Scientist: The target is a UspA domain-containing protein from Verrucomicrobiota. Its site is a mostly helical surface, bordered by loop and strand residues, and the binder is an antibody Fv.

The target sequence is: MTALFIIDGLPLEDRRAKEALRIAAGIGVWGKVRPTLCFTRAGGQALGQAEDEELRRYIHLLRETAGGLFTRAPEEPDGLLRHTDEAGLAKLINDTDTVLRF

The starting design is: VH: QVQLVQSGAEVKKPGASVKVSCKASGYTFTSYLMHWVRQAPGQGLEWMGYILPGYGITSYHQNFKDRVTMTRDTSISTAYMELSRLRSDDTAVYYCARAHLLMTGTPFFDIWGQGTTVTVSS VL: DIVMSQSPSSLSASVGDRVTITCKSSQSVYYSIIGQEVLAWYQQKPGKSPKLLIYWASTRASGVPDRFSGSGSGTDFTLTISSLQPEDFATYYCQQIKYDTTFGQGTKLEIK

Predicted complex (target, then binder):
């Protein structure tokens, strides 16, 4: 079972974006549902600089368990997220069993 | 005060479908996993799958994925398990059971419904 | 799936006895990502739903008497009842959740 989490908000600023990370980490750790995440605004450097301990824990678990961590934002050097374009996101949507938007 | 109350016993013929309900109370229904487990007469526990009601995320055991559908109605805090193309060996007690997501508590099944007996006979 | 094998399948014992039930998994149920033995024990009385007794291999669930204890790691786990009470005669199941959830076949504890 696969689930795509499309995340519009910035995780340090938007409660729904942080919730998406919590849900994805919490269900993904068991290997039954494989989450894939695509941020539409947040870049990898913004997530890597997070001061929130819970958020860093969620990211750590997702790096070990997710099917992929993507962003539509420009990719920065040493970022956590792989850039994808509109066609790449459309393919992710078509290839997953469940799509959620935050 | 946390409880899961399931629908009543069902008798079905082979080839039919059954839909068991599980009404939750005393907690935030949308934030916990709801598992379904069955137990054939005189046998052990068999996990069928789960739903996360707040988001409709499901995971089914391979043995059931072609015949089971797990749904919910969040407005009445009720989960449903539907099993189609019933066979006599689907005769069992069907349980719903709650679990936390890992980050918020124990992921084991801490609250169980009372069970729903489904009998499939030809 | 991970196979969970319980031993014995049944046993008879008297009130006051110390009882040990074992559970062996076909693979380690230590999950390094979370640092835990992802194993639980349940009690089921006839006609009733299961009740969670022990989780994380050794932690008692709320309201469970301290005569119940769990131990073990990796593939080998033990549920111990230090002094049986009349209400402890039941079937006991171990469970792993590291992968697709599986239960042991059960151990039936009967009155001698």
């Amino acid at each position: 079972m696969t689930a795509l989490f499309i995340i519009d908000g910035l995780p340090l600023e938007d409660r729904r974006a942080k919730e998406a990370l919590r849900i994805a980490a919490g269900i993904g750790v068991w290997g039954k549902v494989r989450p894939t995440l695509c941020f539409t605004r947040a870049g990898g450097q913004a997530l890597g600089q997070a001061e929130d301990e819970e958020l860093r824990r969620y990211i750590h678990l997702l790096r070990e368990t997710a099917g992929g961590l993507f962003t539509r934002a420009p990719e920065e050097p040493d970022g956590l997220l792989r850039h994808t374009d509109e066609a790449g996101l459309a393919k992710l949507i078509n290839d997953t069993d469940t799509v959620l938007r935050f | 005060q946390v409880q899961l109350v399931q629908s009543g016993a069902e008798v079905k013929k082979p080839g039919a479908s059954v839909k068991v309900s599980c009404k939750a109370s005393g907690y935030t229904f949308t934030s916990y996993l709801m598992h379904w487990v069955r137990q054939a007469p005189g046998q052990g526990l068999e996990w069928m799958g789960y739903i996360l009601p707040g988001y409709g995320i499901t995971s089914y055991h391979q043995n059931f994925k072609d015949r089971v559908t797990m749904t919910r109605d969040t407005s009445i805090s009720t989960a449903y398990m539907e099993l189609s193309r019933l066979r006599s060996d689907d005769t069992a007690v069907y349980y719903c059971a709650r679990a936390h997501l890992l980050m918020t508590g124990t992921p084991f099944f801490d609250i169980w419904g009372q069970g729903t007996t489904v009998t499939v006979s030809s | 799936d991970i196979v969970m094998s319980q031993s014995p399948s049944s046993l008879s014992a008297s009130v006051g006895d110390r009882v040990t039930i074992t559970c062996k998994s076909s693979q380690s149920v230590y999950y390094s990502i979370i640092g835990q033995e992802v194993l639980a024990w349940y009690q089921q009385k006839p006609g009733k739903s299961p009740k969670l007794l022990i989780y994380w291999a050794s932690t008692r669930a709320s309201g469970v008497p301290d005569r119940f204890s769990g131990s073990g790691s990796g593939t080998d786990f033990t549920l111990t009842i230090s002094s049986l009470q009349p209400e402890d005669f039941a079937t006991y199941y171990c469970q792993q959740i590291k992968y697709d959830t599986t239960f042991g076949q059960g151990t039936k504890l009967e009155i001698k």

Colleague: Every structure and outcome here is computed, with a prediction rather than an assay deciding each comparison. Numbering runs sequentially along each chain, not by an antibody scheme. At the start, heavy-chain CDR-H2 covers target Ile23, Ile27, Val33, Leu100 and Phe102, while CDR-H3 and the light chain meet around target Val29 and Trp30. Each mutant is compared with the parent sequence, meaning the best design so far.

Scientist: Heavy-chain Thr104, in CDR-H3, grazes target Arg22. Does T104W improve affinity?

Colleague: No, predicted affinity is steady, so the parent sequence stays. The tryptophan lies against target Arg22 and Tyr58 and hydrogen-bonds to the latter, but these added contacts bring no evident benefit.

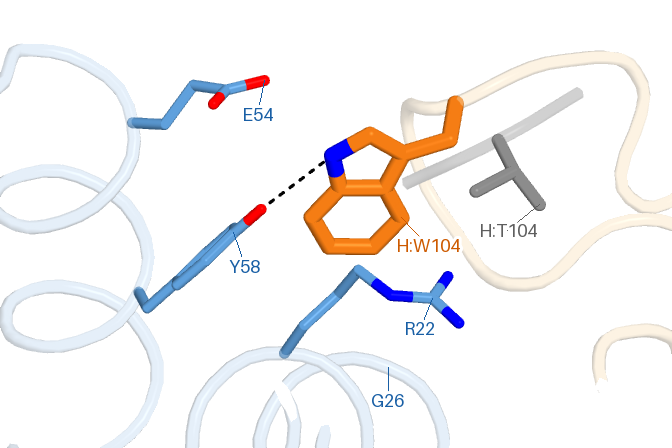
Heavy-chain T104W is shown near target Arg22 and Tyr58, with the old side chain gray, the new one orange and target residues blue. Here and below, any dashes link polar atoms that lie close in one sampled model; a bond that most other predictions lack is treated as absent in the text.

Scientist: Light-chain Tyr99, in CDR-L3, brushes target Lys32. Should Y99K be avoided?

Colleague: Not necessarily; it is predicted to be neutral, though it is not kept. The lysine makes no lasting target contact, which suggests the tyrosine's light touch contributes little.

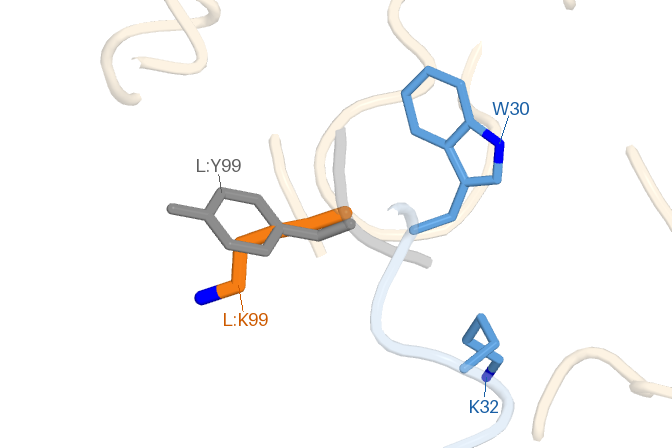
Light-chain Y99K is shown with target Trp30 and Lys32.

Scientist: Heavy-chain Gly105, in CDR-H3, has no stable target contact. Is G105E a gain or a loss for binding?

Colleague: A predicted gain, and it joins the parent sequence. The glutamate has no stable contact either, but other heavy-chain residues shift: Leu33 and His35 meet target Trp30 and Leu101 reaches target Ile27, while Leu102 leaves target Val29 and Met103 leaves target Arg57. Replacing a flexible glycine may favor a different loop shape.

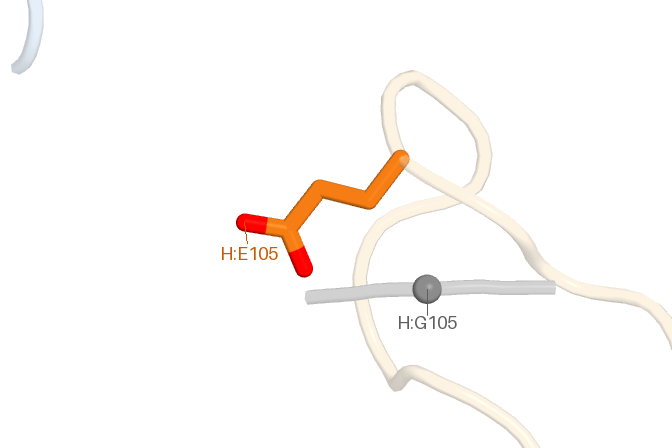
Heavy-chain G105E is shown, with no target residue near enough to draw.

Scientist: Light-chain Ile33, in CDR-L1, rests against target Glu64. Does I33N sacrifice binding strength?

Colleague: Yes, predicted strength falls sharply, so isoleucine stays. Asparagine only skims target Val29, Leu61 and Glu64, and the newly acquired heavy-chain contacts with target Trp30 and Ile27 disappear. A nonpolar side chain here probably helps seat the wider interface.

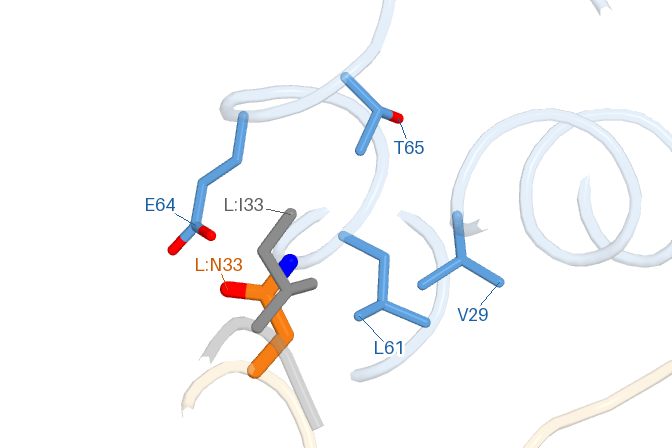
Light-chain I33N is shown with target Val29, Leu61 and Glu64.

Scientist: Heavy-chain Ser59, in CDR-H2, sits against target Lys32. If S59E were the only change, would binding remain the same?

Colleague: No, it is predicted to decrease, and the mutant is dropped. Despite its opposite charge, glutamate hardly reaches target Lys32, and light-chain Asp100 loses its contact with that lysine. The longer side chain may disturb the local fit.

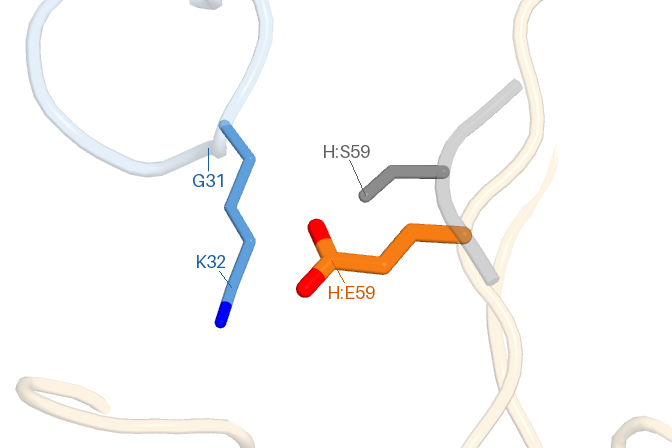
Heavy-chain S59E is shown with target Gly31 and Lys32.

Scientist: Heavy-chain Leu101, in CDR-H3, contacts target Ile23, Gly26 and Ile27, and its backbone hydrogen-bonds to target Trp30. Does L101F improve affinity?

Colleague: No, modelled affinity drops, so leucine remains. Phenylalanine covers the same patch, but the hydrogen bond goes, and heavy-chain Leu33, His35 and Met103 lose target Trp30. The ring may be too bulky to let its neighbors settle.

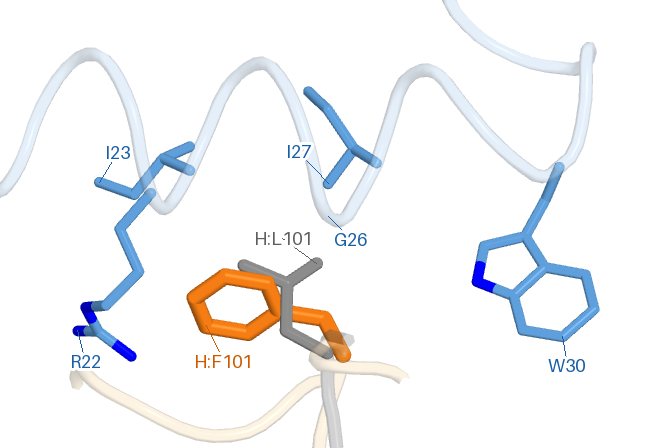
Heavy-chain L101F is shown with target Ile23, Gly26, Ile27 and Trp30.

Scientist: Heavy-chain Tyr50, in CDR-H2, lightly touches target Ile27, Trp30, Lys32 and Val33. Should Y50V be avoided?

Colleague: Yes, predicted binding drops, and tyrosine stays. Valine contacts target Trp30, but heavy-chain Leu33 and His35 no longer do. The aromatic ring probably fills space that valine cannot.

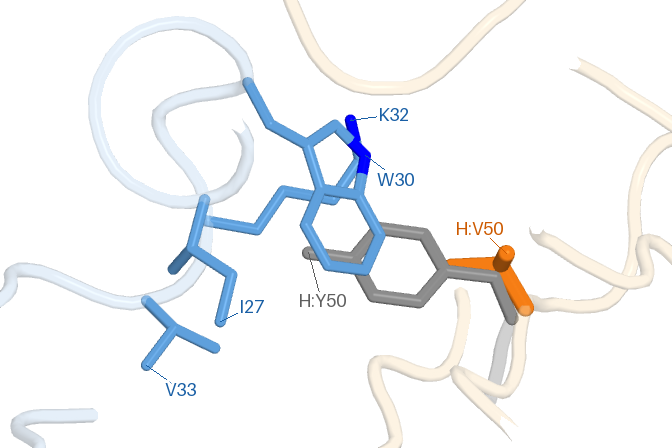
Heavy-chain Y50V is shown with target Ile27, Trp30, Lys32 and Val33.

Scientist: Back at heavy-chain Ser59, next to target Lys32, is S59D a gain or a loss?

Colleague: A computed loss, so it is set aside. Aspartate lies against target Lys32 and Val33 with nothing lost elsewhere, so the contacts do not explain the result.

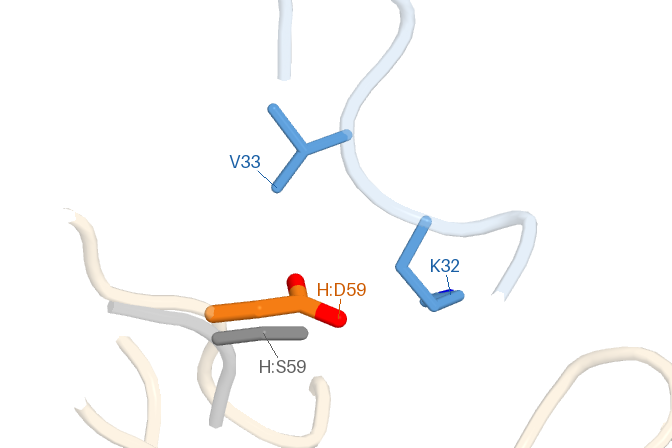
Heavy-chain S59D is shown with target Lys32 and Val33.

Scientist: Light-chain Glu37, in CDR-L1, makes no consistent target contact. Does E37N sacrifice strength?

Colleague: No, predicted strength is preserved, and the parent sequence is unchanged. Asparagine also stays clear of the target, so this charge seems unimportant to the interface.

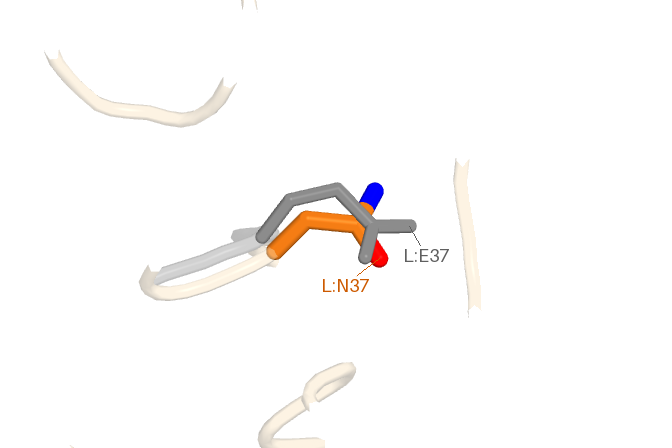
Light-chain E37N is shown, with no target residue close enough to appear.

Scientist: Light-chain Tyr99 now grazes target Trp30. With Y99N as the only difference, would binding remain the same?

Colleague: Yes, it is expected to stay about the same, and tyrosine is retained. Like lysine, asparagine forms no persistent contact, again suggesting a peripheral position.

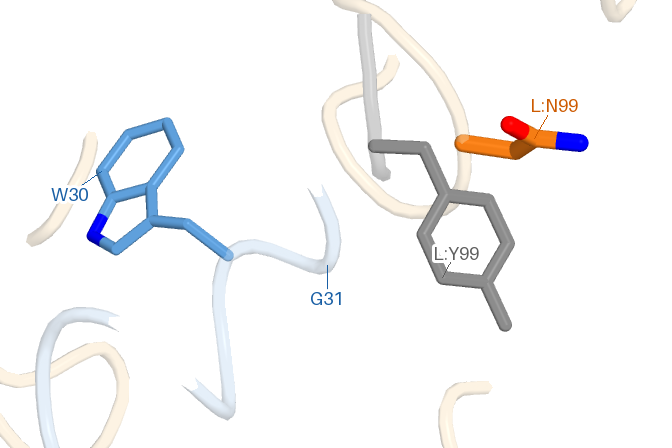
Light-chain Y99N is shown with target Trp30 and Gly31.

Scientist: Heavy-chain S59W replaces the serine touching target Lys32 with tryptophan. Does affinity improve?

Colleague: No, predicted affinity drops, and serine stays. Tryptophan still contacts target Lys32. Glutamate, aspartate and tryptophan are all larger than serine, so space may be limiting, though the contacts do not establish that.

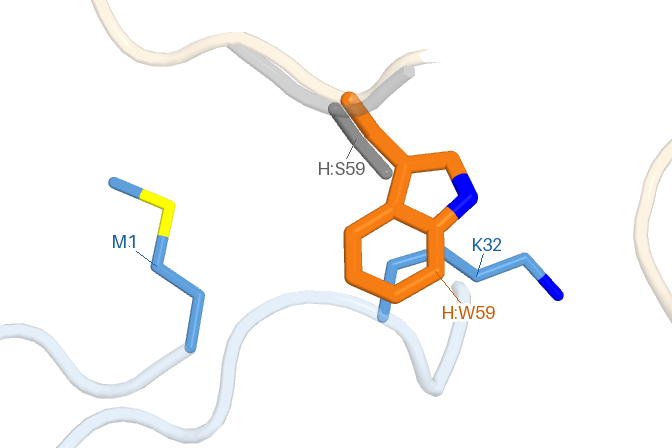
Heavy-chain S59W is shown with target Met1 and Lys32.

Scientist: Heavy-chain Thr106, in CDR-H3, has no regular partner on the target. Should T106N be avoided?

Colleague: No, it boosts predicted binding and enters the parent sequence. Asparagine has no regular partner either, so contacts offer no explanation. An effect on loop conformation is possible.

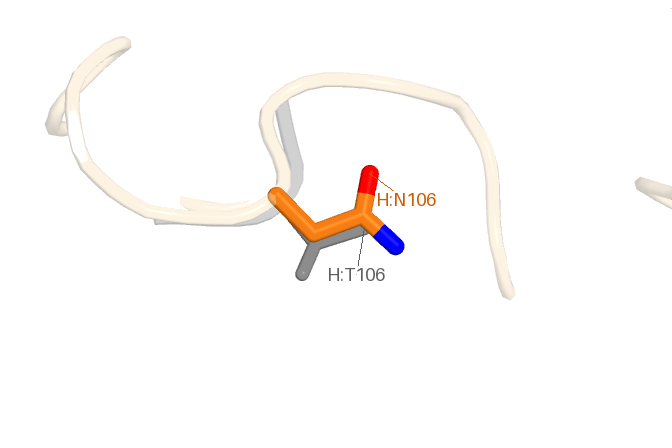
Heavy-chain T106N is shown, with no target residue within drawing range.

Scientist: Heavy-chain Leu102, in CDR-H3, now leans on target Arg22. Is L102G a gain or a loss?

Colleague: A large predicted loss, so leucine is kept. Glycine makes no lasting contact, heavy-chain Leu33 and His35 leave target Trp30, and heavy-chain Ser59 leaves target Lys32. Removing the side chain probably both costs packing and loosens the loop.

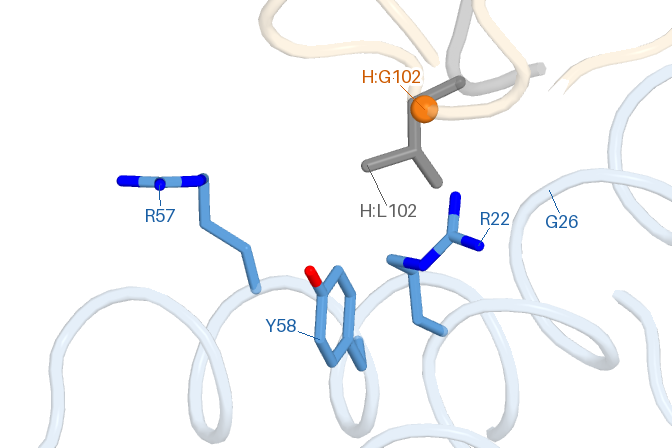
Heavy-chain L102G is shown with target Arg22, Gly26, Arg57 and Tyr58.

Scientist: Heavy-chain Tyr50 now rests on target Ile27. Does Y50D sacrifice strength?

Colleague: Yes, a great deal in the prediction, and it is discarded. Aspartate forms a salt bridge with target Lys32, but both this position and heavy-chain Leu101 lose target Ile27. As with valine, the ring is gone, and a charge pair apparently cannot replace it beside this nonpolar patch.

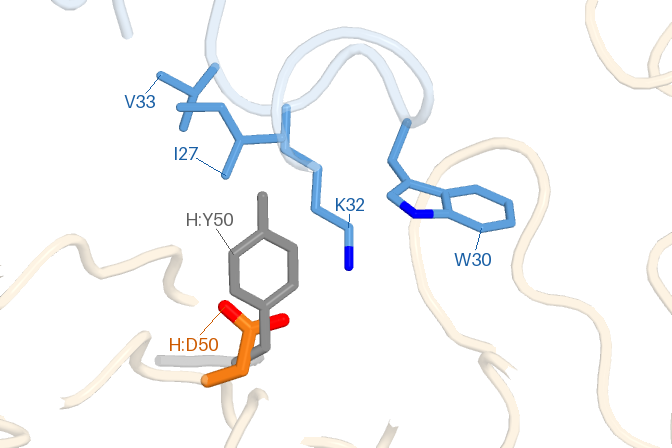
Heavy-chain Y50D is shown with target Ile27, Trp30, Lys32 and Val33.

Scientist: Heavy-chain Leu101 still touches target Ile23, Gly26 and Ile27 and hydrogen-bonds to target Trp30. If L101F were the only change to the present parent sequence, would binding remain the same?

Colleague: No, it is again predicted to decrease, so leucine stays. This time phenylalanine keeps the backbone hydrogen bond as well as the packing, so losing that bond cannot explain both results. In both mutants heavy-chain Leu33 and His35 lose target Trp30, which points to a problem of shape.

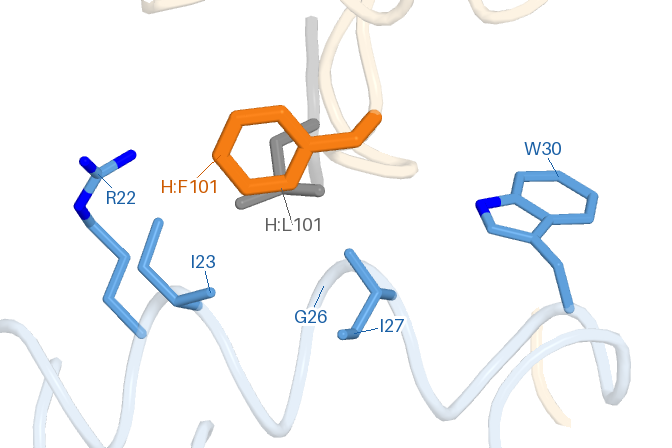
Heavy-chain L101F is shown with target Arg22, Ile23, Gly26, Ile27 and Trp30.

Scientist: Light-chain Thr101, in CDR-L3, just reaches target Trp30. Does T101I improve affinity?

Colleague: Yes, predicted affinity improves, and the substitution is carried forward. Isoleucine settles against target Trp30, and heavy-chain framework Trp47 gains contact with target Lys32. A larger, wholly nonpolar side chain probably suits the target's indole ring better.

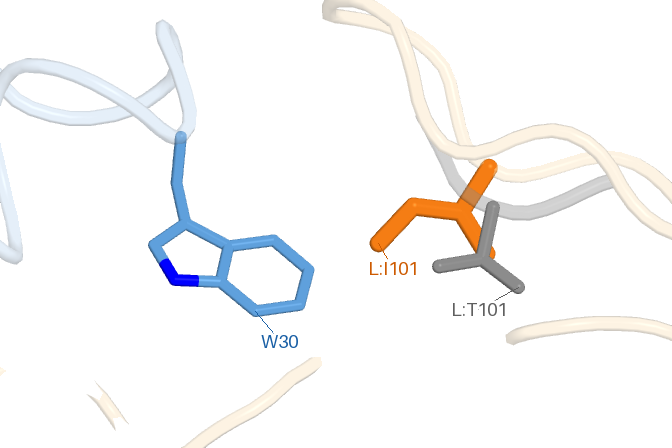
Light-chain T101I is shown with target Trp30.

Scientist: Light-chain Ile97, in CDR-L3, also lies against target Trp30. Should I97K be avoided?

Colleague: Yes, computed binding drops steeply, and isoleucine stays. Lysine still contacts target Trp30, but heavy-chain Pro107 loses it, and heavy-chain Tyr50 and Leu52 lose target Ile27. A charge in this nonpolar cluster is likely disruptive.

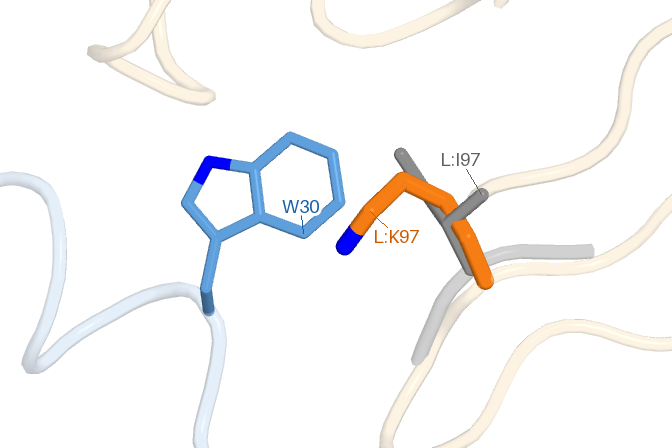
Light-chain I97K is shown with target Trp30.

Scientist: Which design is best overall?

Colleague: The one combining heavy-chain G105E/T106N with light-chain T101I. It is predicted to bind far better than the start, and its interface is modelled with confidence.

Its sequence is: VH: QVQLVQSGAEVKKPGASVKVSCKASGYTFTSYLMHWVRQAPGQGLEWMGYILPGYGITSYHQNFKDRVTMTRDTSISTAYMELSRLRSDDTAVYYCARAHLLMTENPFFDIWGQGTTVTVSS VL: DIVMSQSPSSLSASVGDRVTITCKSSQSVYYSIIGQEVLAWYQQKPGKSPKLLIYWASTRASGVPDRFSGSGSGTDFTLTISSLQPEDFATYYCQQIKYDITFGQGTKLEIK

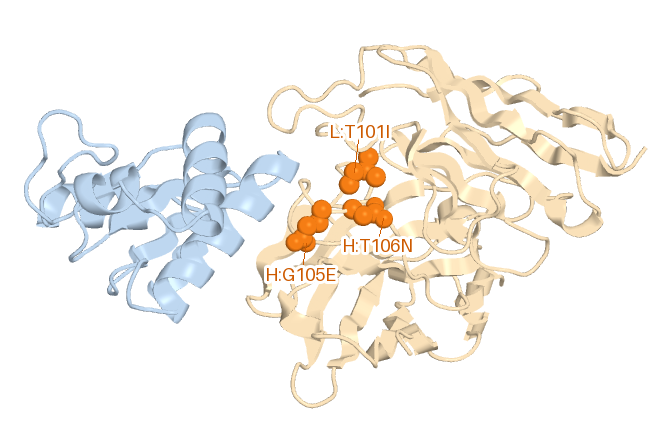
The whole final complex is shown with the target pale blue, the binder pale orange, and heavy-chain G105E/T106N and light-chain T101I as orange spheres.

Scientist: What does this target want from a binder?

Colleague: The predictions favor a largely nonpolar enclosure for target Trp30, built from heavy-chain Leu33, His35, Ala99, Met103 and Pro107 and light-chain Ile97 and Ile101. Beside it, they favor hydrophobic cover for the patch around target Ile23 and Ile27, supplied by heavy-chain Tyr50, Leu52, Tyr55, Ile57 and Leu101.

At the edges, the favored design sets heavy-chain Leu102 against target Arg22 and light-chain Ile33 against target Glu64. Light-chain Tyr31 hydrogen-bonds to the backbone of target Val29, and light-chain Asp100 forms a salt bridge with target Lys32. Heavy-chain Glu105 and Asn106 are preferred despite lacking direct contacts, while heavy-chain position 104 and light-chain positions 37 and 99 tolerate the substitutions tried.

In the heavy chain, the predictions argue against enlarging Ser59, putting phenylalanine at 101, or removing the Tyr50 ring or Leu102 side chain. In the light chain, they favor keeping Ile33 and Ile97 nonpolar.